Design review of a minibinder against a DUF5615 domain-containing protein

Target, a DUF5615 domain-containing protein: MTTSTVRFLADESCDFAVVRALRAAGYDVLAVSEVTCRSDDSELIAQAAQEQRILLTEDKDFGWLVFVSRADSPGVILIRFPGNARKALAQTVRQLVQENGEALSGCFTVVQPGHIRITRKPSPENLNQPPL

Starting binder: HVDFKALWAKFEKIKNKAIKAFANKDVKKFFKAKKEMEEFRDEVKKLHRENPGLYEKEFAQLLGWIKYMMAQLEEAAEFMREYAAEQAALANQ

A model of the two together, with the target as the first chain:
């Protein structure tokens, strides 16, 4: 099943259990760990934007910079689970995605055990506002 | 009259300062830029109050983007404080 609204790119930092859980729920997830060559971060960012894929990452620096550096960012889900809570990680992310759907597009979402924060970019019209 | 091109340019300049400081792990410059954004928000709110009923769409768009960026700077501030704590812990090992 292909959803018409939400697709994902999981970088190398993303626990593959998350990728499996989302695919089992029918979501289109491109996982960098399954690509045979190391990809430049800039190429991955460009591909995510071109294909409108929300970035799944556990790397807070990469996630934040990707999101705020591009007006057209399709969004980021930053996973912040400690090792002792990781058994719930995949299901938590799956539930988040199933419950919110395309509302996660254009958002910076931080997922921690028992706590989810979602910050939305202004409307798509406002995202195209030029500085001049 | 109000020069929104200049206001948007100032918004972008402060945003880019914060992004660069974050990428460089420059705690002092990051928090300085965050404070500049807070002061800019207050400046724009004052301009809005001084122009009642005028430029309502333009002010709403700019203040909406400032509010969004402030929320992002608060997330980044949390990350910057974690970085500083990690460096302090490593120095004590």
């Amino acid at each position: 099943m292909t959803t018409s609204t939400v697709r994902f790119l999981a970088d190398e930092s993303c626990d593959f259990a998350v990728v499996r859980a989302l695919r089992a729920a029918g979501y289109d997830v491109l996982a960098v760990s399954e690509v045979t060559c190391r990809s430049d971060d800039s190429e991955l960012i460009a591909q995510a934007a071109q294909e409108q894929r929300i970035l799944l990452t556990e790397d807070k620096d990469f996630g934040w910079l990707v999101f705020v550096s591009r007006a057209d960012s399709p969004g980021v889900i930053l996973i912040r689970f400690p090792g002792n809570a990781r058994k719930a990680l995949a299901q938590t992310v799956r539930q988040l995605v199933q419950e919110n759907g395309e509302a996660l597009s254009g958002c910076f979402t931080v997922v921690q055990p028992g706590h989810i924060r979602i910050t939305r970019k202004p409307s798509p019209e406002n995202l195209n506002q030029p500085p001049l | 009259h109000v020069d929104f091109k200049a206001l948007w340019a100032k918004f972008e300049k402060i945003k880019n300062k914060a992004i660069k400081a974050f990428a460089n792990k420059d705690v002092k410059k990051f928090f300085k830029a965050k404070k500049e954004m807070e002061e800019f928000r207050d400046e724009v709110k004052k301009l809005h109050r001084e122009n009642p009923g005028l430029y309502e769409k333009e002010f709403a768009q700019l203040l909406g983007w400032i509010k969004y960026m402030m929320a992002q700077l608060e997330e980044a501030a949390e990350f910057m404080r974690e970085y500083a704590a990690e460096q302090a812990a490593l120095a004590n090992q």

Every structure and every effect on binding described here was computed, not measured.

The first mutant carried the binder edit Glu86Asp, for which the model expected binding to fall sharply. Glu86, on the binder's third helix, had only grazed the target's Lys60. Aspartate kept the negative charge on a side chain one carbon shorter, yet the mutant could not be placed reliably on the target. So faint a contact did not explain so large a loss.

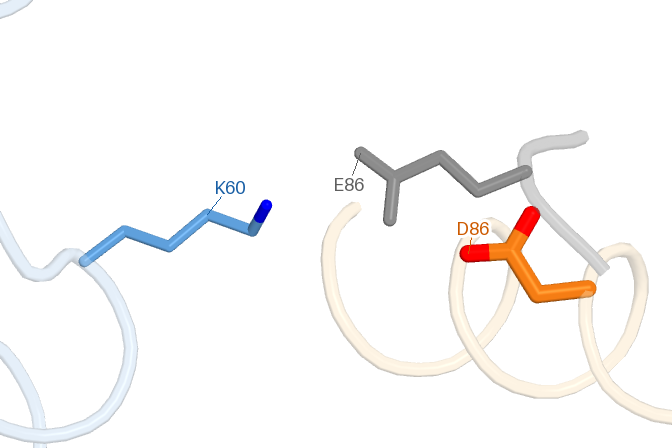
Glu86Asp is shown beside target Lys60, with the old side chain in gray, the new one in orange and the target in blue. The close-ups each come from a single predicted structure, whose polar contacts are dashed; the text goes by what most predictions agree on, which may be fewer bonds.

From what the model said, Tyr68Asp+Leu73Arg likely diminished binding a great deal. Binder Tyr68 had rested against the target's Phe67, Arg120, Lys121 and Pro122, and binder Leu73 against its Trp64. No dependable complex emerged for the mutant. Both edits put a charge where a largely nonpolar side chain had met the target, which was probably costly, though their effects could not be separated.

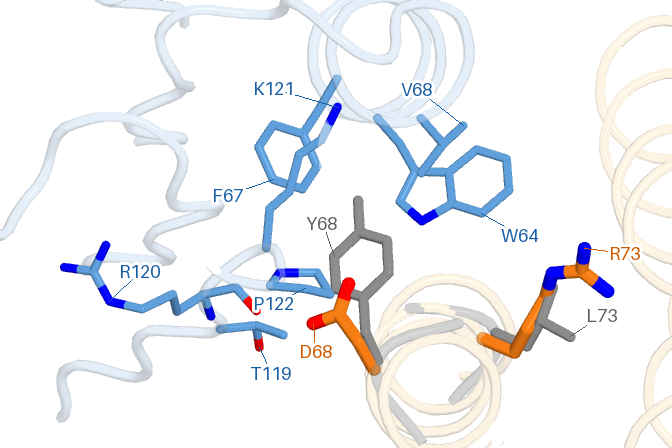
Tyr68Asp+Leu73Arg is overlaid on the earlier design's pose, near target Trp64, Phe67 and Arg120 to Pro122.

With Ile19Arg, the binder's predicted hold on the target loosened greatly. Ile19, on the binder's first helix, had lain against target Trp64 and Val68, and with arginine there the binding mode became uncertain. The likely reason was that this hydrophobic patch suited a branched aliphatic side chain and offered little to offset burying a charge.

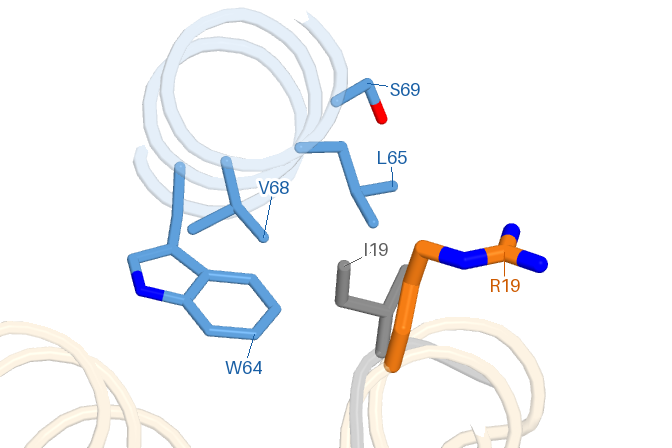
Ile19Arg is shown with target Trp64, Leu65, Val68 and Ser69.

Provided Ala23Lys+Tyr68Phe was present, the binder's hold was expected to tighten, and this mutant replaced the starting design as the incumbent. Binder Lys23 met target Leu65, as alanine had. Binder Phe68 kept the tyrosine's contacts and added target Thr119, while binder Gln72 settled against target Trp64. Shedding the hydroxyl may have let the ring sit more snugly, and lysine's hydrocarbon stem may have covered the leucine better, but neither edit was tested alone.

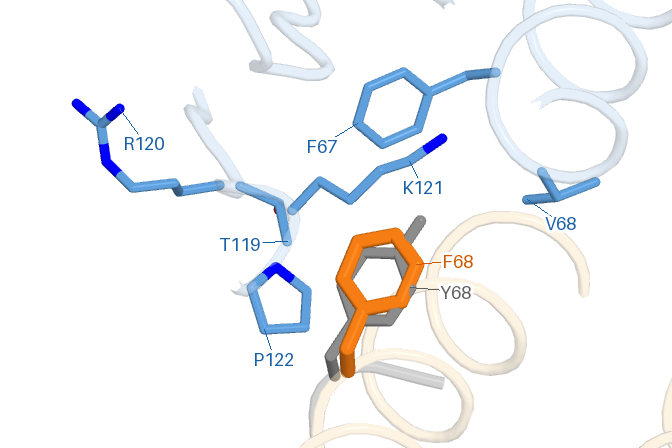
Tyr68Phe is shown with target Phe67, Val68 and Thr119 to Pro122.

The edits Lys45Tyr+Gly64Tyr were then made to the incumbent. The computed outcome for binding was essentially no change, and they were not kept. Position 45, on the binder's second helix, had no lasting contact with the target as either residue. Binder Gly64 had only brushed target Pro122, whereas tyrosine leaned on both Pro122 and Leu127. Covering more of this surface brought no evident benefit.

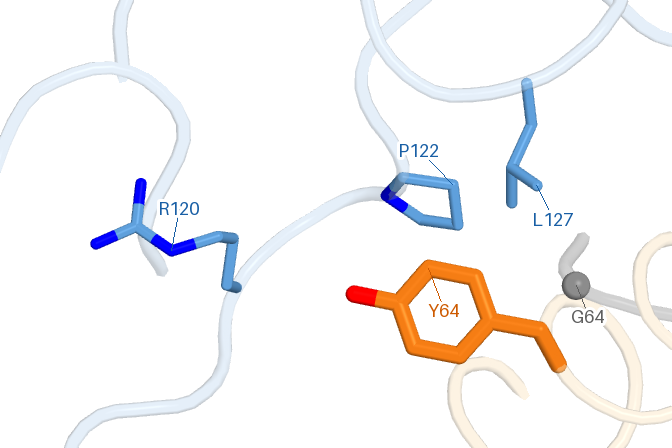
Gly64Tyr is shown with target Arg120, Pro122 and Leu127.

For Phe22Met, the model expected binding to fall. Methionine reached the same target residues as phenylalanine: Asp61, Trp64 and Leu65. Nearby, binder Met69 gained a contact with target Val68, and binder Gln72 no longer nestled against Trp64. A flat, rigid ring probably filled this site better than a flexible chain, even though the partners were the same.

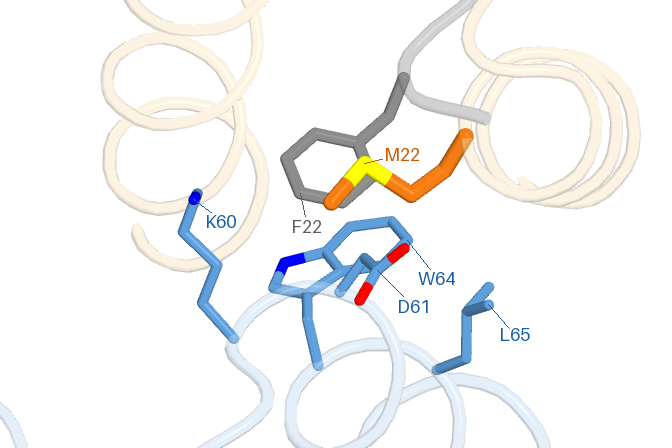
Phe22Met is shown with target Lys60, Asp61, Trp64 and Leu65.

According to the model, Leu63Asn+Glu82Phe likely diminished binding severely. Binder position 63 made no steady contact before or after. Binder Glu82 had formed a salt bridge with target Arg80, and phenylalanine found no partner in its place. The binder's Phe79 also lost Arg80, and its Gln72 and Leu73 lost their packing against target Trp64, although its Met69 gained target Val68. The broken charge pair was the more visible explanation, but replacing leucine with asparagine could also have destabilized the helix.

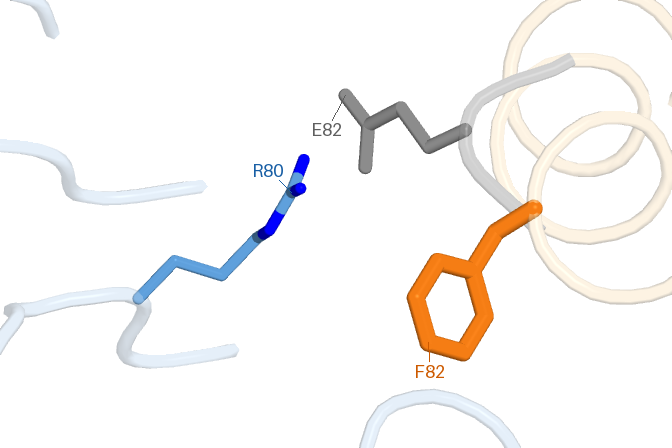
Glu82Phe is shown with target Arg80.

With Lys25Arg+Ala76Phe, the modelled hold on the target loosened greatly. Lys25, in a binder loop, had formed a salt bridge with target Asp61, and binder Ala76 had sat against target Trp64. The mutant gave no trustworthy bound structure. Arginine preserved the charge, while phenylalanine put a whole ring where a methyl group had fitted, so crowding at position 76 was a plausible cause, though the pair did not isolate it.

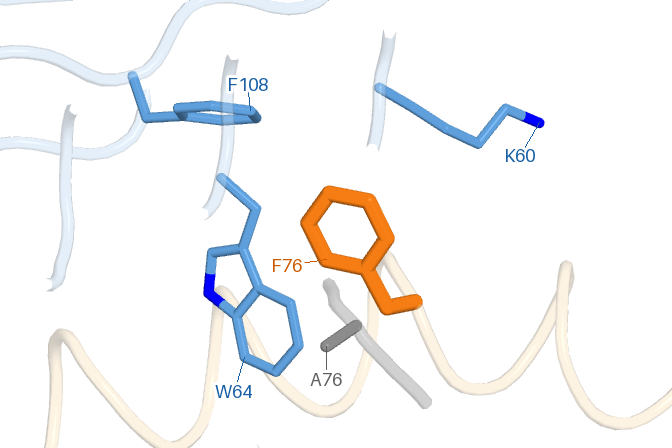
Ala76Phe is shown with target Lys60, Trp64 and Phe108.

When Lys25Asp+Leu63Phe was present, the binder's hold was predicted to loosen. Binder Asp25 lost the lysine's salt bridge to target Asp61 and made no steady contact instead, while binder position 63 again stayed clear of the target. The bridge between binder Glu78 and target Arg117 also disappeared. Placing an acid near another acid probably contributed to the decline, though an effect of Leu63Phe could not be excluded.

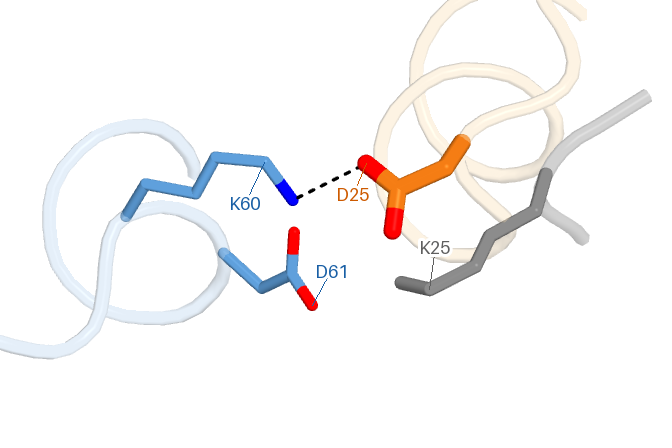
Lys25Asp is shown with target Lys60 and Asp61.

A single edit, Gln61Ser, was made to the binder. The predicted outcome was no real change in binding, and the incumbent stayed. Glutamine had rested on target Leu127, whereas the shorter serine only skimmed target Asn126. The glutamine's contact therefore appeared dispensable.

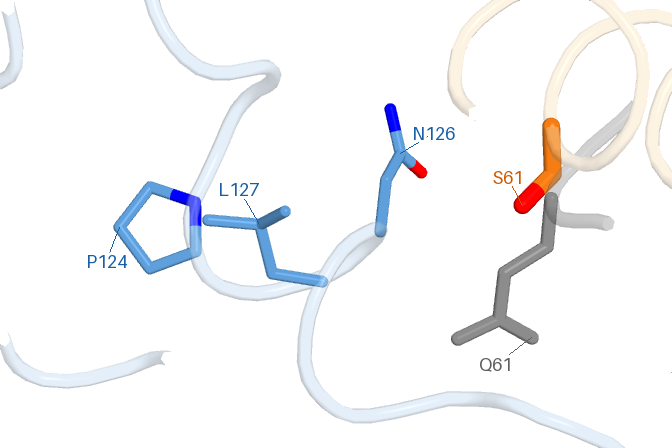
Gln61Ser is shown with target Pro124, Asn126 and Leu127.

For Gln61Ser+Gly64Pro, the model expected binding to rise, and both edits passed into the incumbent. Binder Ser61 now touched target Glu125, binder Pro64 fitted against the target Pro122 that glycine had hardly reached, and binder Gln72 gained target Phe108. Since the serine alone had been neutral, the gain pointed to the proline, by itself or together with the serine. Tyrosine had also reached Pro122 without evident benefit, so proline's compact shape or its restraint of the backbone may have mattered more than contact alone.

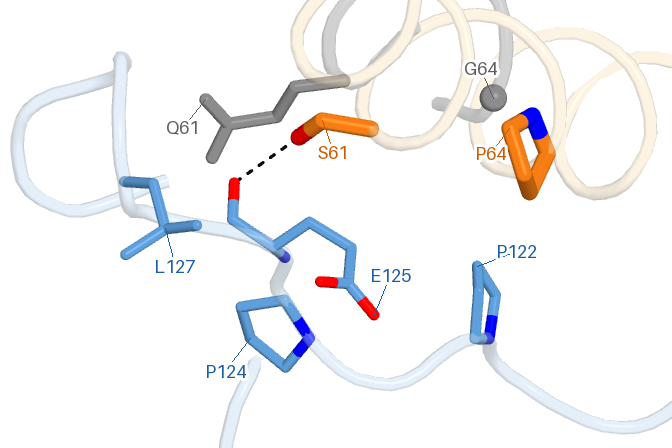
Gln61Ser+Gly64Pro is shown with target Pro122, Pro124, Glu125 and Leu127.

By the model's account, Phe68Tyr+Gln72Gly likely diminished binding by a wide margin. Binder Tyr68 made a hydrogen bond to the backbone of target Phe67 but lost Thr119 and Arg120. Binder Gly72 kept the backbone hydrogen bond to target Trp64, but gave up the glutamine's packing against Trp64, Phe67, Val68 and Phe108. Emptying that site with a residue that also favors helices poorly was a likely cause, although the tyrosine's share was not isolated.

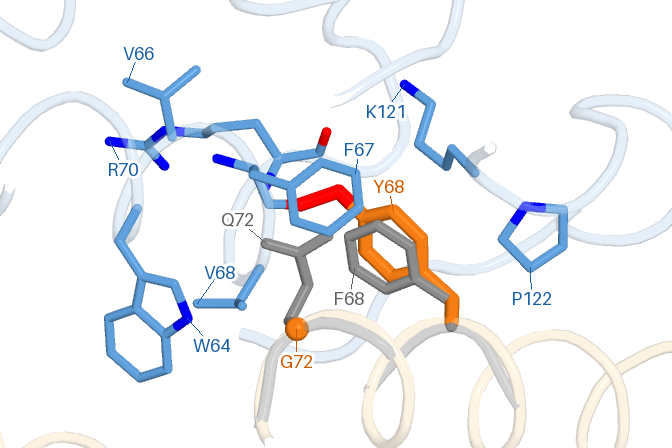
Phe68Tyr+Gln72Gly is shown with the old binder laid onto the new pose, near target Trp64, Phe67, Val68, Lys121 and Pro122.

With Glu75Gln+Glu82Asp, the computed hold loosened greatly. Binder Glu75 had touched target Phe108 and formed a salt bridge with Arg117, which neutral glutamine scarcely reached. Binder Asp82 lost the bridge to target Arg80 and only grazed Lys60. The binder's Glu78 also lost its bridge to Arg117, and its Phe68 and Gln72 lost target Thr119 and Phe108, respectively. One edit removed a charge and the other shortened a side chain, suggesting that the target's arginines needed charge, reach or both.

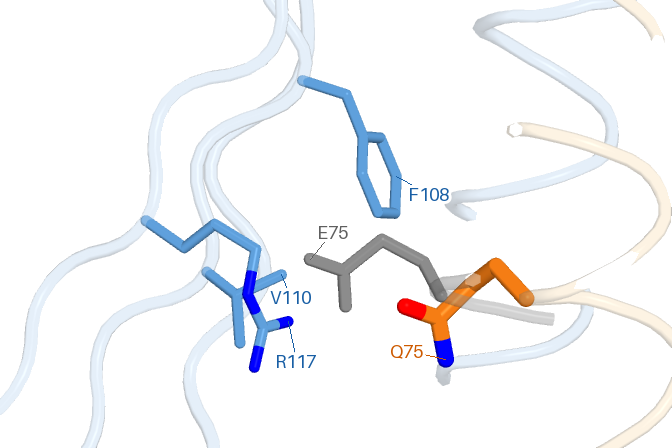
Glu75Gln is shown with target Phe108, Val110 and Arg117.

Once Leu73Ala+Ala76Ser was present, the binder's hold was expected to loosen sharply. Both binder positions had pressed against target Trp64. Ala73 now hardly met it, and although Ser76 formed a hydrogen bond to it, the binder shifted. Its Phe11 and Lys15 came onto target Phe67 and its Phe22 onto Lys60, while its Ile19 left target Val68 and its Phe22 and Lys23 left Leu65. The new contacts apparently could not replace a close nonpolar fit around the tryptophan.

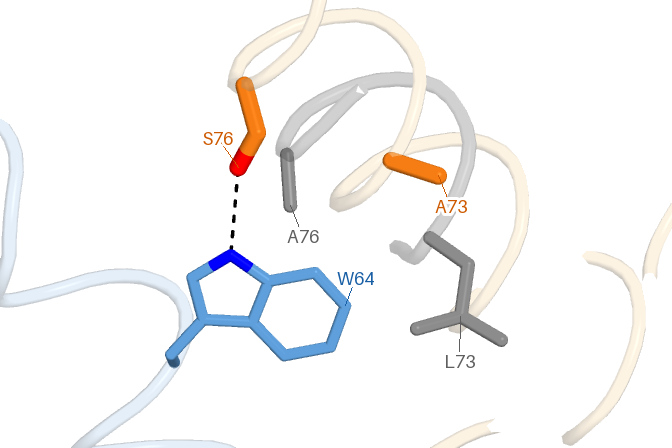
Leu73Ala+Ala76Ser is shown with target Trp64.

The binder then received Ala76Leu alone, and the predicted outcome was a steep decline in binding. Alanine's methyl group had fitted against target Trp64, and with leucine the model could not settle on a bound arrangement. Because leucine is also nonpolar and favors helices, size was the likely problem. That agreed with the earlier mutant carrying phenylalanine here.

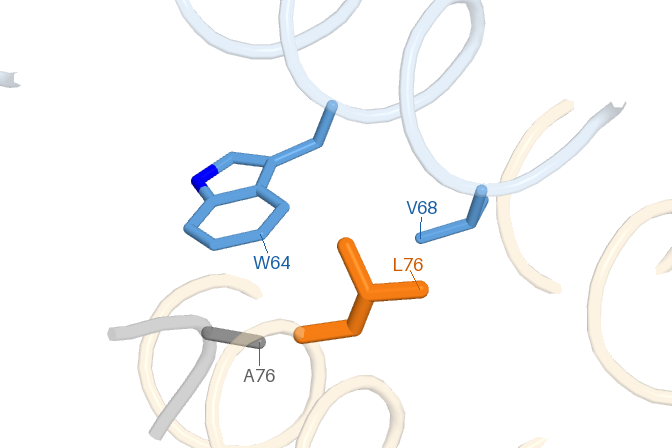
Ala76Leu is shown with target Trp64 and Val68.

For Gln72Met, the model expected binding to rise, and the mutant became the incumbent. Binder Met72 kept the backbone hydrogen bond to target Trp64 and the contacts with Trp64, Phe67, Val68 and Phe108, and it also reached Thr119. Binder Met69 gained a contact with Trp64 as well. Methionine is about as long as glutamine but lacks the polar amide, which probably suited this largely aromatic pocket. The loss seen with the glycine-containing mutant fitted the same reading.

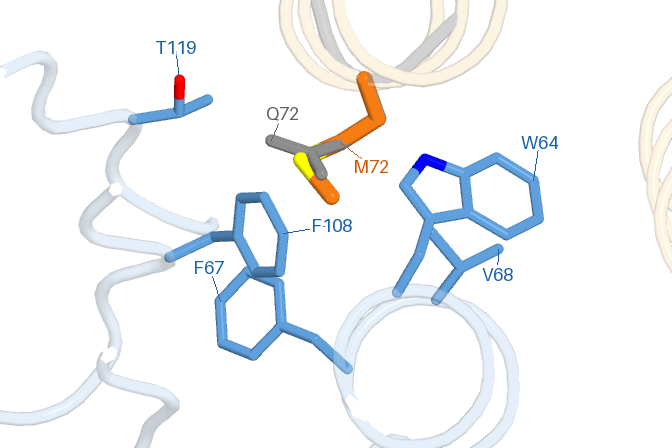
Gln72Met is shown with target Trp64, Phe67, Val68, Phe108 and Thr119.

From what the model said, Pro64Met likely had little effect on binding, so proline was retained. Methionine kept the contact with target Pro122 and added Leu127, and binder Glu12 picked up target Leu132. As with tyrosine here, more contact brought no predicted gain. Proline's rigidity was evidently not essential either, perhaps because methionine's extra reach made up for it.

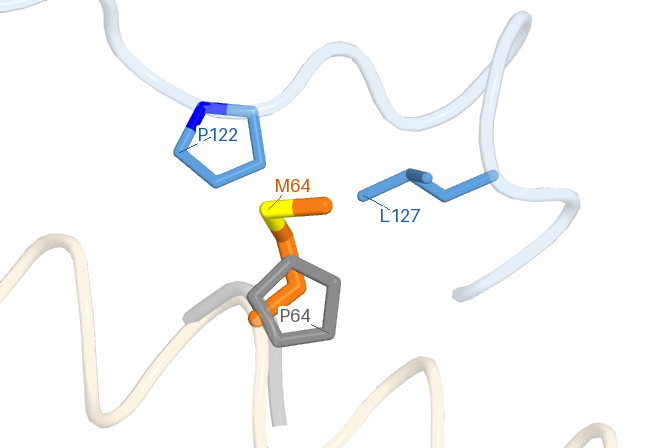
Pro64Met is shown with target Pro122 and Leu127.

With Ser61Tyr+Phe68Tyr, the predicted hold was about unchanged, and the edits were not kept. In the incumbent, Ser61 had made a hydrogen bond to the backbone of target Asn126; tyrosine lay against that residue instead. Binder Tyr68 kept all the phenylalanine's partners, while binder Pro64 lost target Pro122 and binder Met69 lost target Trp64. Unless the edits offset each other, position 68 accepted either ring in this setting.

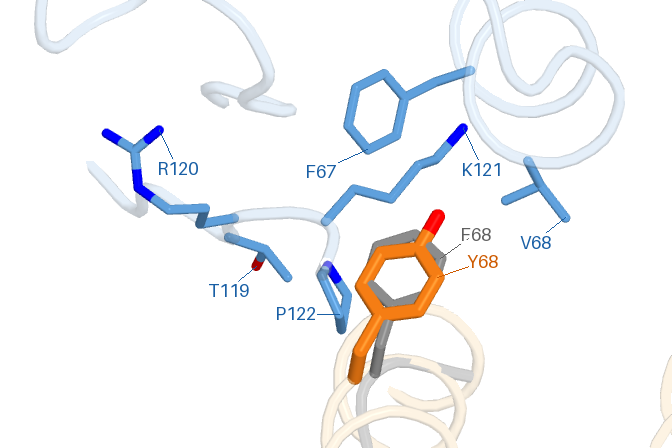
Phe68Tyr is shown with target Phe67, Val68 and Thr119 to Pro122.

The best design was the incumbent carrying Ala23Lys+Gln61Ser+Gly64Pro+Tyr68Phe+Gln72Met. It was predicted to bind far better than the starting binder, and its interface was modelled with confidence.

Final binder: HVDFKALWAKFEKIKNKAIKAFKNKDVKKFFKAKKEMEEFRDEVKKLHRENPGLYEKEFASLLPWIKFMMAMLEEAAEFMREYAAEQAALANQ

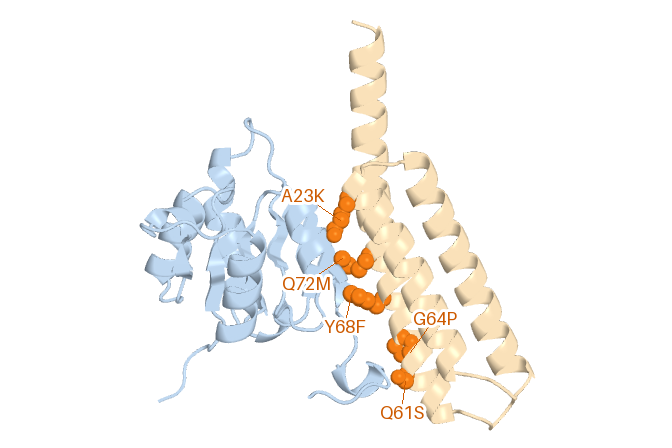
The final complex is shown with the target in pale blue, the binder in pale orange and the side chains that differ from the start as orange spheres.

Taken together, the predictions favored a close nonpolar fit around the target's Trp64 and its neighbors Leu65, Phe67, Val68 and Phe108. On the binder's first helix, that meant a hydrophobic Ile19 and an aromatic Phe22, with Lys23 alongside. On its third helix, it meant an aromatic ring at 68, methionine at 72, leucine at 73 and a small alanine at 76. Binder Trp65, Met69 and Phe79 also lined the interface but were never varied. Binder positions 61 and 64 were more permissive, with serine and proline a favored pair and larger residues adding no clear benefit.

Around that core, the predictions favored opposite charges with enough reach: binder Lys25 for target Asp61, binder Glu75 and Glu78 for target Arg117, and binder Glu82 for target Arg80. They disfavored mutants that broke those pairs, put charge at binder positions 19, 68 or 73, cut back 72 or 73, or enlarged 76, although several of these lessons rested on paired edits. They also favored keeping binder Glu86, for reasons its contacts did not reveal.